Editing a minibinder against a bacterial metal-sensing transcriptional repressor

The target is a bacterial metal-sensing transcriptional repressor: MRGYYEDKDEVLSRLRRIEGQTRGLQRMVENDEYCIDILTQITAASNALKKVAVSLLDDHIRHCVVEQTEKDKDMVREATAAIGRLIKA

The starting binder is: STELEKNADAIIEAYEADPELKPVAKKIKEVKDKSLGTPKGIMQVFLAGLLGIVLAPDKLKALKLVENFAKSVEDKEVRELLLELAEEFRKEI

Computed backbone of the complex, before any changes:
Amino acid sequence: MRGYYEDKDEVLSRLRRIEGQTRGLQRMVENDEYCIDILTQITAASNALKKVAVSLLDDHIRHCVVEQTEKDKDMVREATAAIGRLIKA
Amino acid sequence: STELEKNADAIIEAYEADPELKPVAKKIKEVKDKSLGTPKGIMQVFLAGLLGIVLAPDKLKALKLVENFAKSVEDKEVRELLLELAEEFRKEI
């Protein structure tokens, strides 16, 4: 629809992998695995989500083809704020 | 071969050295090669630079490189915007 069909399939594939990671976390908890090992895997899943978010924002930045400087300035402010939220998350 | 281009190169070099940031470095390089002389290209490098900070191990070092790039922008209006945003962004790290 928005001309990024290949990017959509890639994003979905990565999200499905992350879904598998969270199911693995459920099994670790059910099996009473060591807390620190579980925290390590939580961190891995969180970082994987951050990479997906980075990819989506990168795609958004590329697709915000701007015709006028004022529209570009608004987009840059919005994107900067979104990136800042990712760092805080 | 301007200060702007040199500062874009500094971001690219720093990000290429990190496997997690290589894709971001590649995108910055593409923009630099095609459109750095335009406000659009400048803003895209700035945003890609900030985006790389998300995954950067040393976020303050990465931000400094993006700030140096913004400082070398010749267009006063664009430069002031990017420096304002970089200063606000610094509060997030």

Every structure and change in binding here is a prediction, not a measurement.

Problem 1. Tell me what E20Y and F46P do to predicted affinity for the target.

Solution. They lower it sharply, so the starting binder remains the incumbent. Its Glu20 forms a salt bridge with target Lys51, and its Phe46 rests on target Val76. The variant cannot be placed reliably. Losing the bridge may hurt, as may a proline disrupting the binder's third helix.

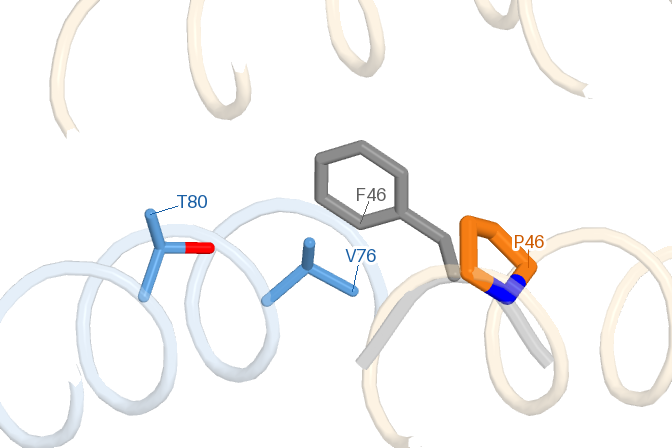
F46P overlaid on the earlier pose near target Val76 and Thr80, with the old side chain gray, the new one orange and target residues blue. Only one of the repeated predictions is pictured each time, with dashes for its possible hydrogen bonds; the text counts only contacts that most of the models share.

Problem 2. Would the binder be expected to bind better or worse after M43K and A48L?

Solution. Better, and both edits carry forward. In the third helix, Lys43 keeps methionine's contacts with target Asp72 and Val76 and adds a salt bridge to the aspartate. Binder Leu48 reaches target Asp58 and Ile61, where alanine has no steady contact. Binder Gln44 also gains hydrogen bonds to the target backbone. Either charge pairing or fuller packing could be responsible.

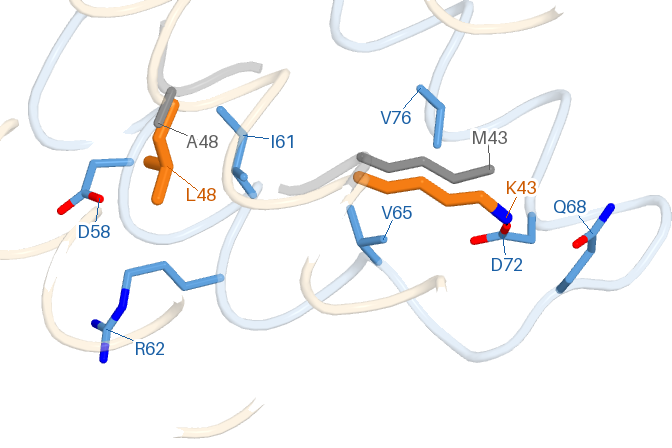
M43K and A48L with target Asp58, Ile61, Asp72 and Val76.

Problem 3. Is K27S with E92A a predicted upgrade?

Solution. Yes, a large one, giving a new incumbent. Lys27, in the binder's second helix, lies near the like charge of target Arg62, whereas Ser27 hydrogen-bonds to target Asp58 and Arg62. Binder Ala92 stays against target Gly84 and Lys88 but loses glutamate's salt bridge to the lysine. Relieved repulsion is a plausible explanation, though neither edit is tested alone.

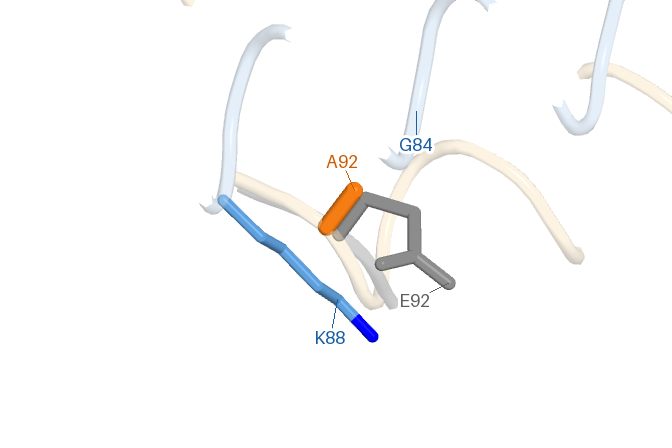
E92A with target Gly84 and Lys88.

Problem 4. Do L85P and I93V make this a better binder, as modelled?

Solution. No, it is much the same, and the incumbent stays. In the fifth helix, Pro85 meets target Thr80 instead of Val76 and Arg77, while the shorter terminal Val93 only grazes target Ile87. Binder Glu77 loses its salt bridge to target Lys73. The contacts do not explain why these losses are tolerated.

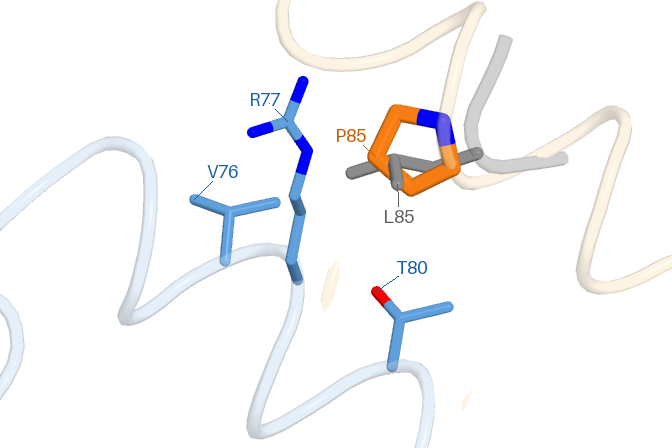
L85P with target Val76, Arg77 and Thr80.

Problem 5. Can you tell me whether K40R with L85Q improves or worsens predicted binding?

Solution. Neither; the pair looks neutral and is dropped. Binder Arg40 hydrogen-bonds to the backbone of target Val65, a residue lysine only brushes. Binder Gln85 keeps leucine's contact with target Arg77 and trades Val76 for Thr80, so this position apparently accepts a polar side chain.

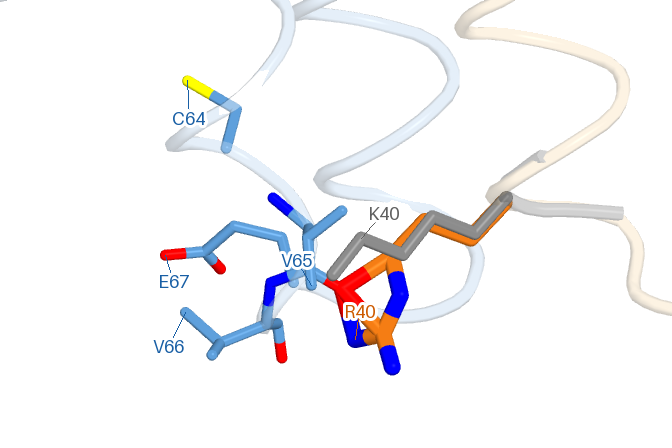
K40R with target Val65 and Glu67.

Problem 6. Tell me what P23N and K43Y do to computed affinity.

Solution. They leave it about level, and neither is kept. Binder position 23 skims target Asp58 either way. Binder Tyr43 lies against target Asp72 and Val76 without lysine's salt bridge, suggesting that packing can suffice here.

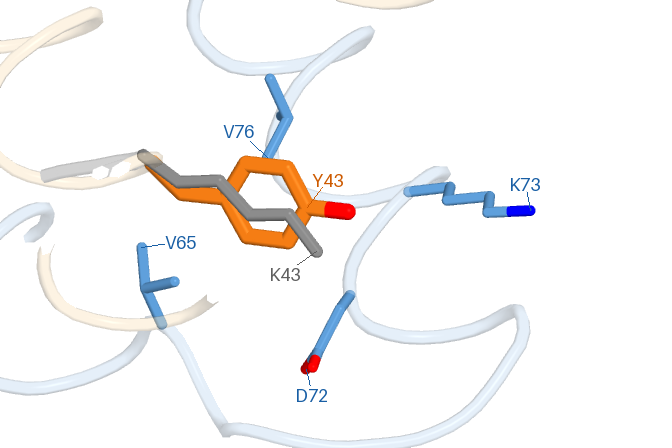
K43Y with target Asp72 and Val76.

Problem 7. Would predicted binding be better or worse after P23G and L85Q?

Solution. Neither, it should be similar, so the incumbent stands. Binder Gly23, like proline, hardly reaches target Asp58. Binder Gln85 again meets target Arg77 and Thr80. Binder Leu81 gains target Val76 and Arg77 as binder Ile53 loses target Ile87, shifts that may offset each other.

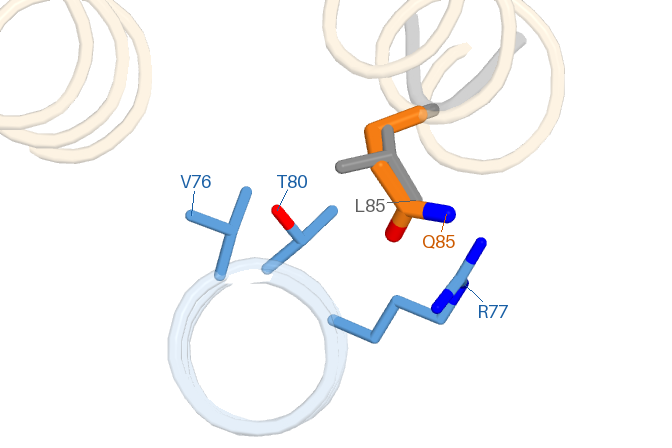
L85Q with target Val76, Arg77 and Thr80.

Problem 8. Is K40R with Q44A an upgrade?

Solution. No, more of a predicted sidegrade, and it is set aside. Binder Arg40 gains backbone hydrogen bonds to target Gln68 and Thr69 and a salt bridge to Asp72. Binder Ala44 touches target Val65 but cannot make glutamine's hydrogen bonds to the backbone of target Ile61 and Arg62. Gain and loss may cancel.

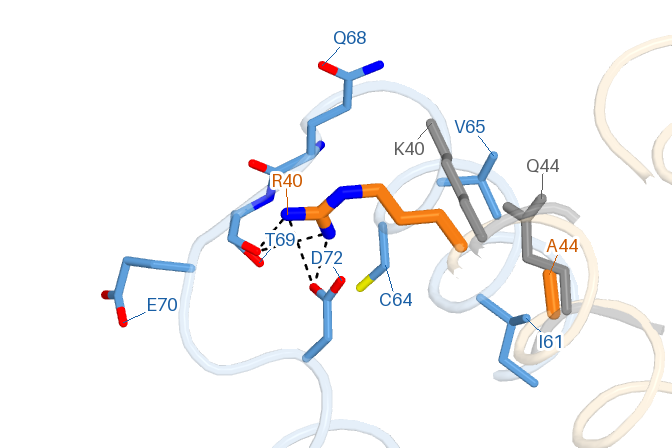
K40R and Q44A with target Ile61, Val65, Gln68, Thr69 and Asp72.

Problem 9. Do T2K and K43M make this a better binder?

Solution. No, it is predicted to be no different, and the incumbent stays. Binder position 2, in a loop, has no steady target contact either way. Binder Met43 touches target Asp72 and Val76 without a salt bridge. That hints that Leu48 matters more than Lys43 in trial 2.

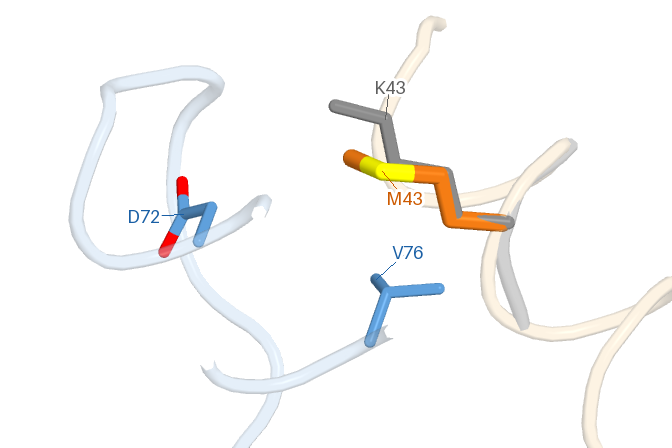
K43M with target Asp72 and Val76.

Problem 10. Can you tell me whether L48F with L51V improves or worsens modelled binding?

Solution. Neither, so both leucines stay. The larger binder Phe48 adds target Arg62 to its contacts with Asp58 and Ile61. The smaller binder Val51 keeps target Val54, Leu57 and Ile83 but loses Asp58, and binder Gln44 loses its bond to target Arg62. Extra bulk at one site may compensate for less at the other.

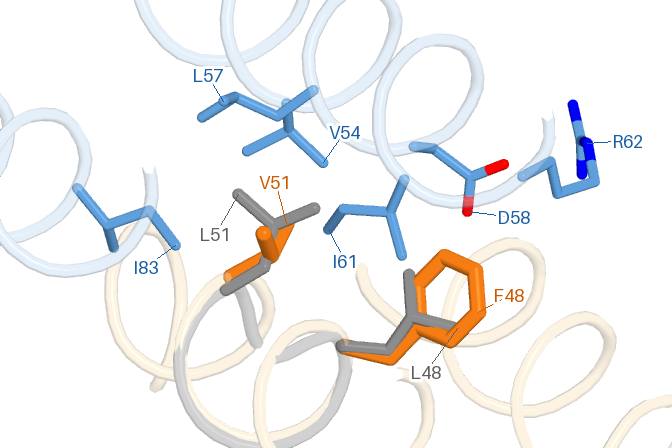
L48F and L51V with target Val54, Leu57, Asp58, Ile61 and Arg62.

Problem 11. Tell me what Q44L and L48M do to expected affinity.

Solution. They lower it and are discarded. Binder Leu44 touches target Ile61 and Val65, but its hydrocarbon side chain cannot hydrogen-bond to the backbone. Binder Met48 leaves target Asp58 and Ile61 for Arg62. Trial 8 tolerates losing the same bonds, so the cost may lie in displaced packing or the absence of a compensating binder Arg40.

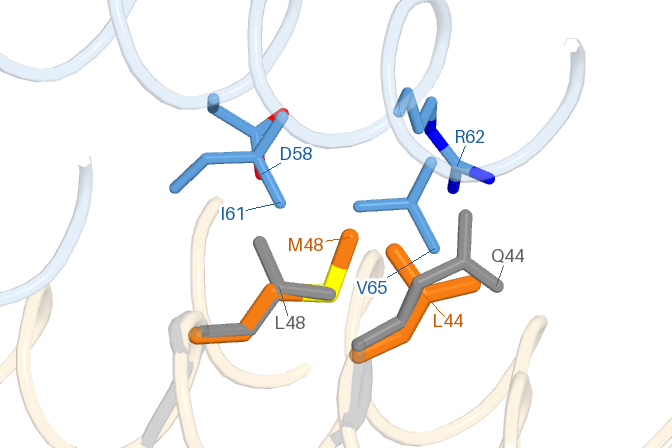
Q44L and L48M with target Asp58, Ile61, Arg62 and Val65.

Problem 12. Would the binder bind better or worse after V24I and L81Y?

Solution. Neither, by prediction, and the incumbent holds. Binder Ile24 settles against target Val54, which valine scarcely reaches. Binder Tyr81 replaces glancing contacts at target Lys73 and Arg77 with a hydrogen bond to Asp74. Why these additions bring no benefit is unclear.

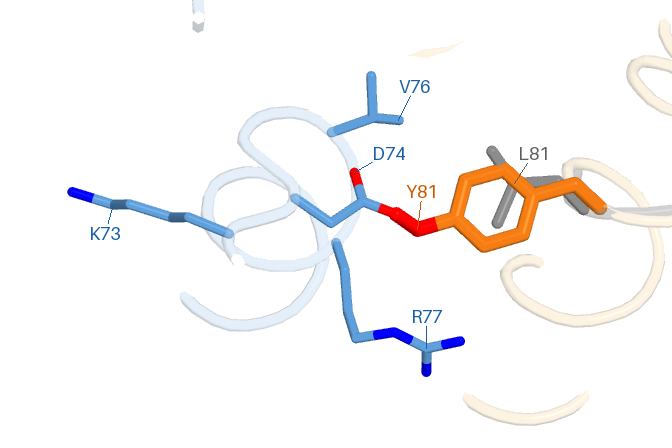
L81Y with target Lys73, Asp74 and Arg77.

Problem 13. Is the combination of K34A, L85Q and F89I an upgrade?

Solution. Yes, a predicted upgrade, and it becomes the incumbent. Binder position 34 has no steady target contact before or after. Binder Gln85 shifts from target Val76 to Thr80, while binder Ile89 keeps phenylalanine's contacts with target Thr80, Ile83 and Ile87 but releases Gly84. Binder Ala92 gains target Ile87. Both earlier trials containing L85Q are neutral, so a better fit of the smaller isoleucine is plausible, but no edit is isolated.

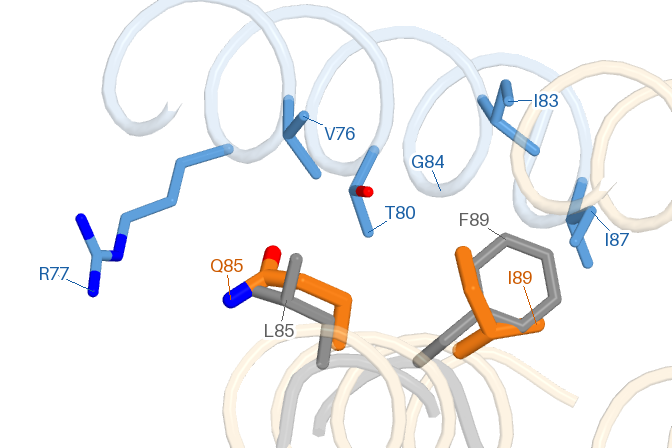
F89I and L85Q with target Arg77, Thr80, Ile83 and Ile87.

Problem 14. Do P39D and K43M make this a better binder?

Solution. No, predicted binding is about the same, and neither carries forward. Binder position 39 makes no lasting target contact as either residue. Binder Met43 retains the packing against target Asp72 and Val76, and the lost salt bridge again seems dispensable.

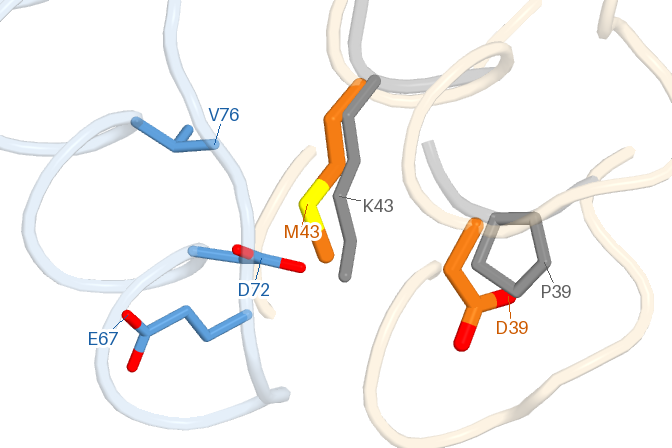
K43M and P39D with target Glu67, Asp72 and Val76.

Problem 15. Can you tell me whether V24I, K40R and Q44A improve or worsen computed binding?

Solution. Neither; they look neutral, and the incumbent remains. Binder Ile24 closes on target Val54, and binder Arg40 moves from target Val65 to Gln68 and Asp72. Meanwhile, binder Ala44 forfeits the backbone hydrogen bonds and binder Lys43 loses target Asp72. Contacts seem to be exchanged with little net effect.

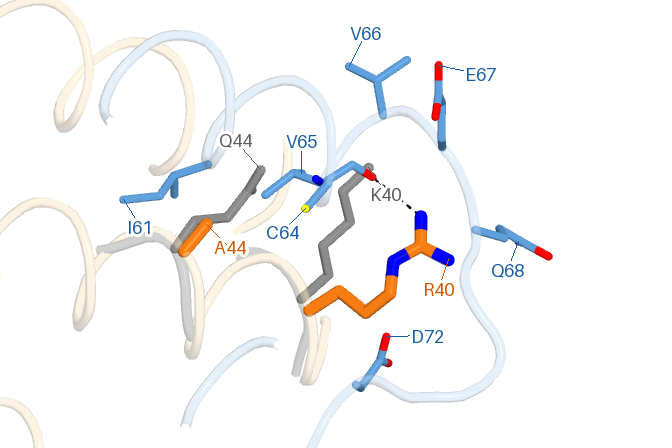
K40R and Q44A with target Ile61, Val65, Gln68 and Asp72.

Problem 16. Tell me what I53F and E77W do to predicted affinity.

Solution. They lower it, and both are dropped. Binder Phe53 touches target Ile87 as isoleucine does, but binder Ala92 loses target Gly84 and Ile87. Binder Trp77 gives up glutamate's packing and salt bridge with target Lys73 and finds no steady replacement. Trial 4 tolerates losing that bridge, so lost packing or added bulk may matter more.

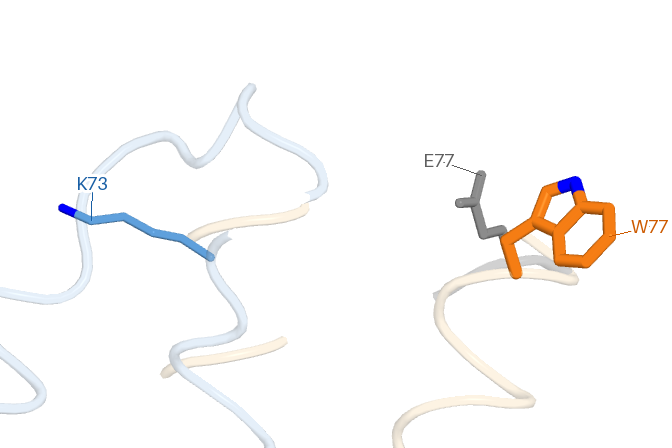
E77W with target Lys73.

Problem 17. Would modelled binding be better or worse after V24N, S27Y and L48Y?

Solution. Worse, so the incumbent stays. Binder Asn24 remains marginal, grazing target Asp58. Binder Tyr27 leans on target Arg62 without serine's hydrogen bonds, and binder Tyr48 keeps target Ile61 but loses Asp58. Binder Gln44 also loses its bond to target Arg62. The two rings may crowd this polar patch.

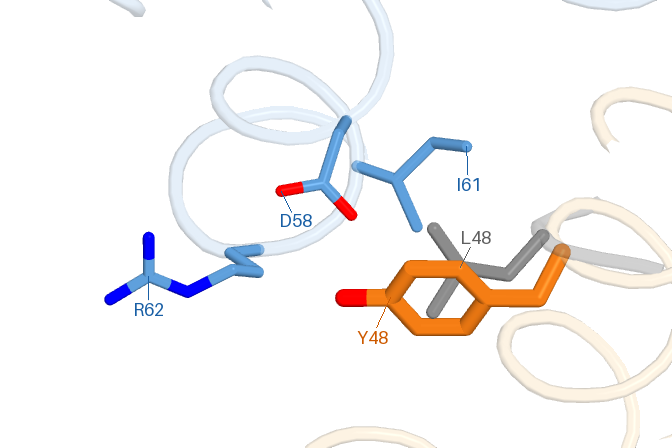
L48Y with target Asp58, Ile61 and Arg62.

Problem 18. Is Q44W with L47F an upgrade?

Solution. No, a large predicted downgrade, and it is rejected. Binder Trp44 swaps the backbone hydrogen bonds for packing against target Arg62 and Val66. Binder Phe47 keeps target Ile61 and Val76, loses Ala79 and adds Val65 and Ile83. Binder Ser27 loses its hydrogen bonds too, suggesting that the bulk disturbs neighbouring contacts.

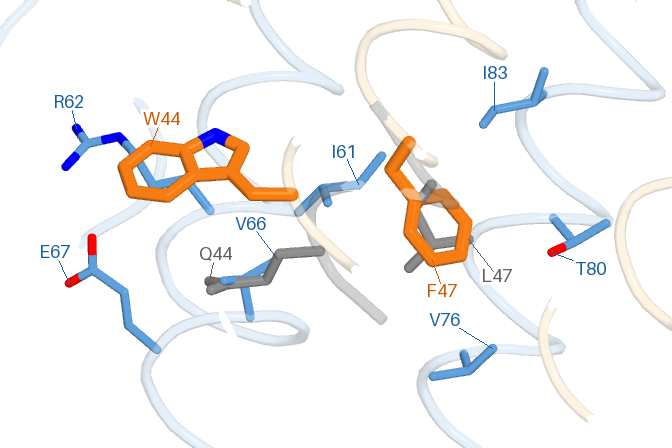
Q44W and L47F with target Ile61, Arg62, Val66, Val76 and Ile83.

The best design overall comes from trial 13 and is predicted to bind far better than the start. It carries K27S, K34A, M43K, A48L, L85Q, F89I and E92A.

Its sequence is: STELEKNADAIIEAYEADPELKPVAKSIKEVKDASLGTPKGIKQVFLLGLLGIVLAPDKLKALKLVENFAKSVEDKEVRELLLEQAEEIRKAI

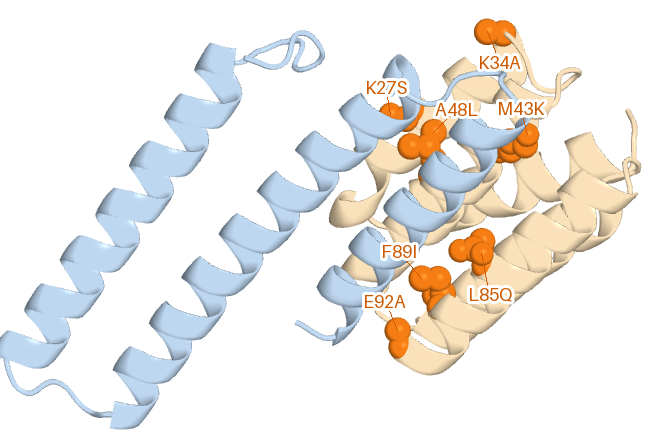
The final complex, with the target pale blue, the binder pale orange and side chains that differ from the start as orange spheres.

Against this target, the predictions favor an aliphatic core. Binder Leu47, Leu48 and Leu51 cover target Val54, Leu57, Ile61 and Val76, while binder Leu50, Ile53 and Ile89 cover target Ile83 and Ile87. Beside that core, they favor a small hydrogen-bonding residue at binder position 27, facing target Asp58 and Arg62, and glutamine at 44 to reach the target backbone, although alanine passes there alongside binder Arg40.

Binder glutamates 20, 77 and 84 pair with target Lys51, Lys73 and Arg77. Binder position 43 accepts lysine, methionine or tyrosine, and 85 is also permissive. Judging from edits made in combination, the predictions favor keeping the binder free of positive charge at 27, proline at 46, and large aromatic side chains at 20, 27, 44, 47 and 77.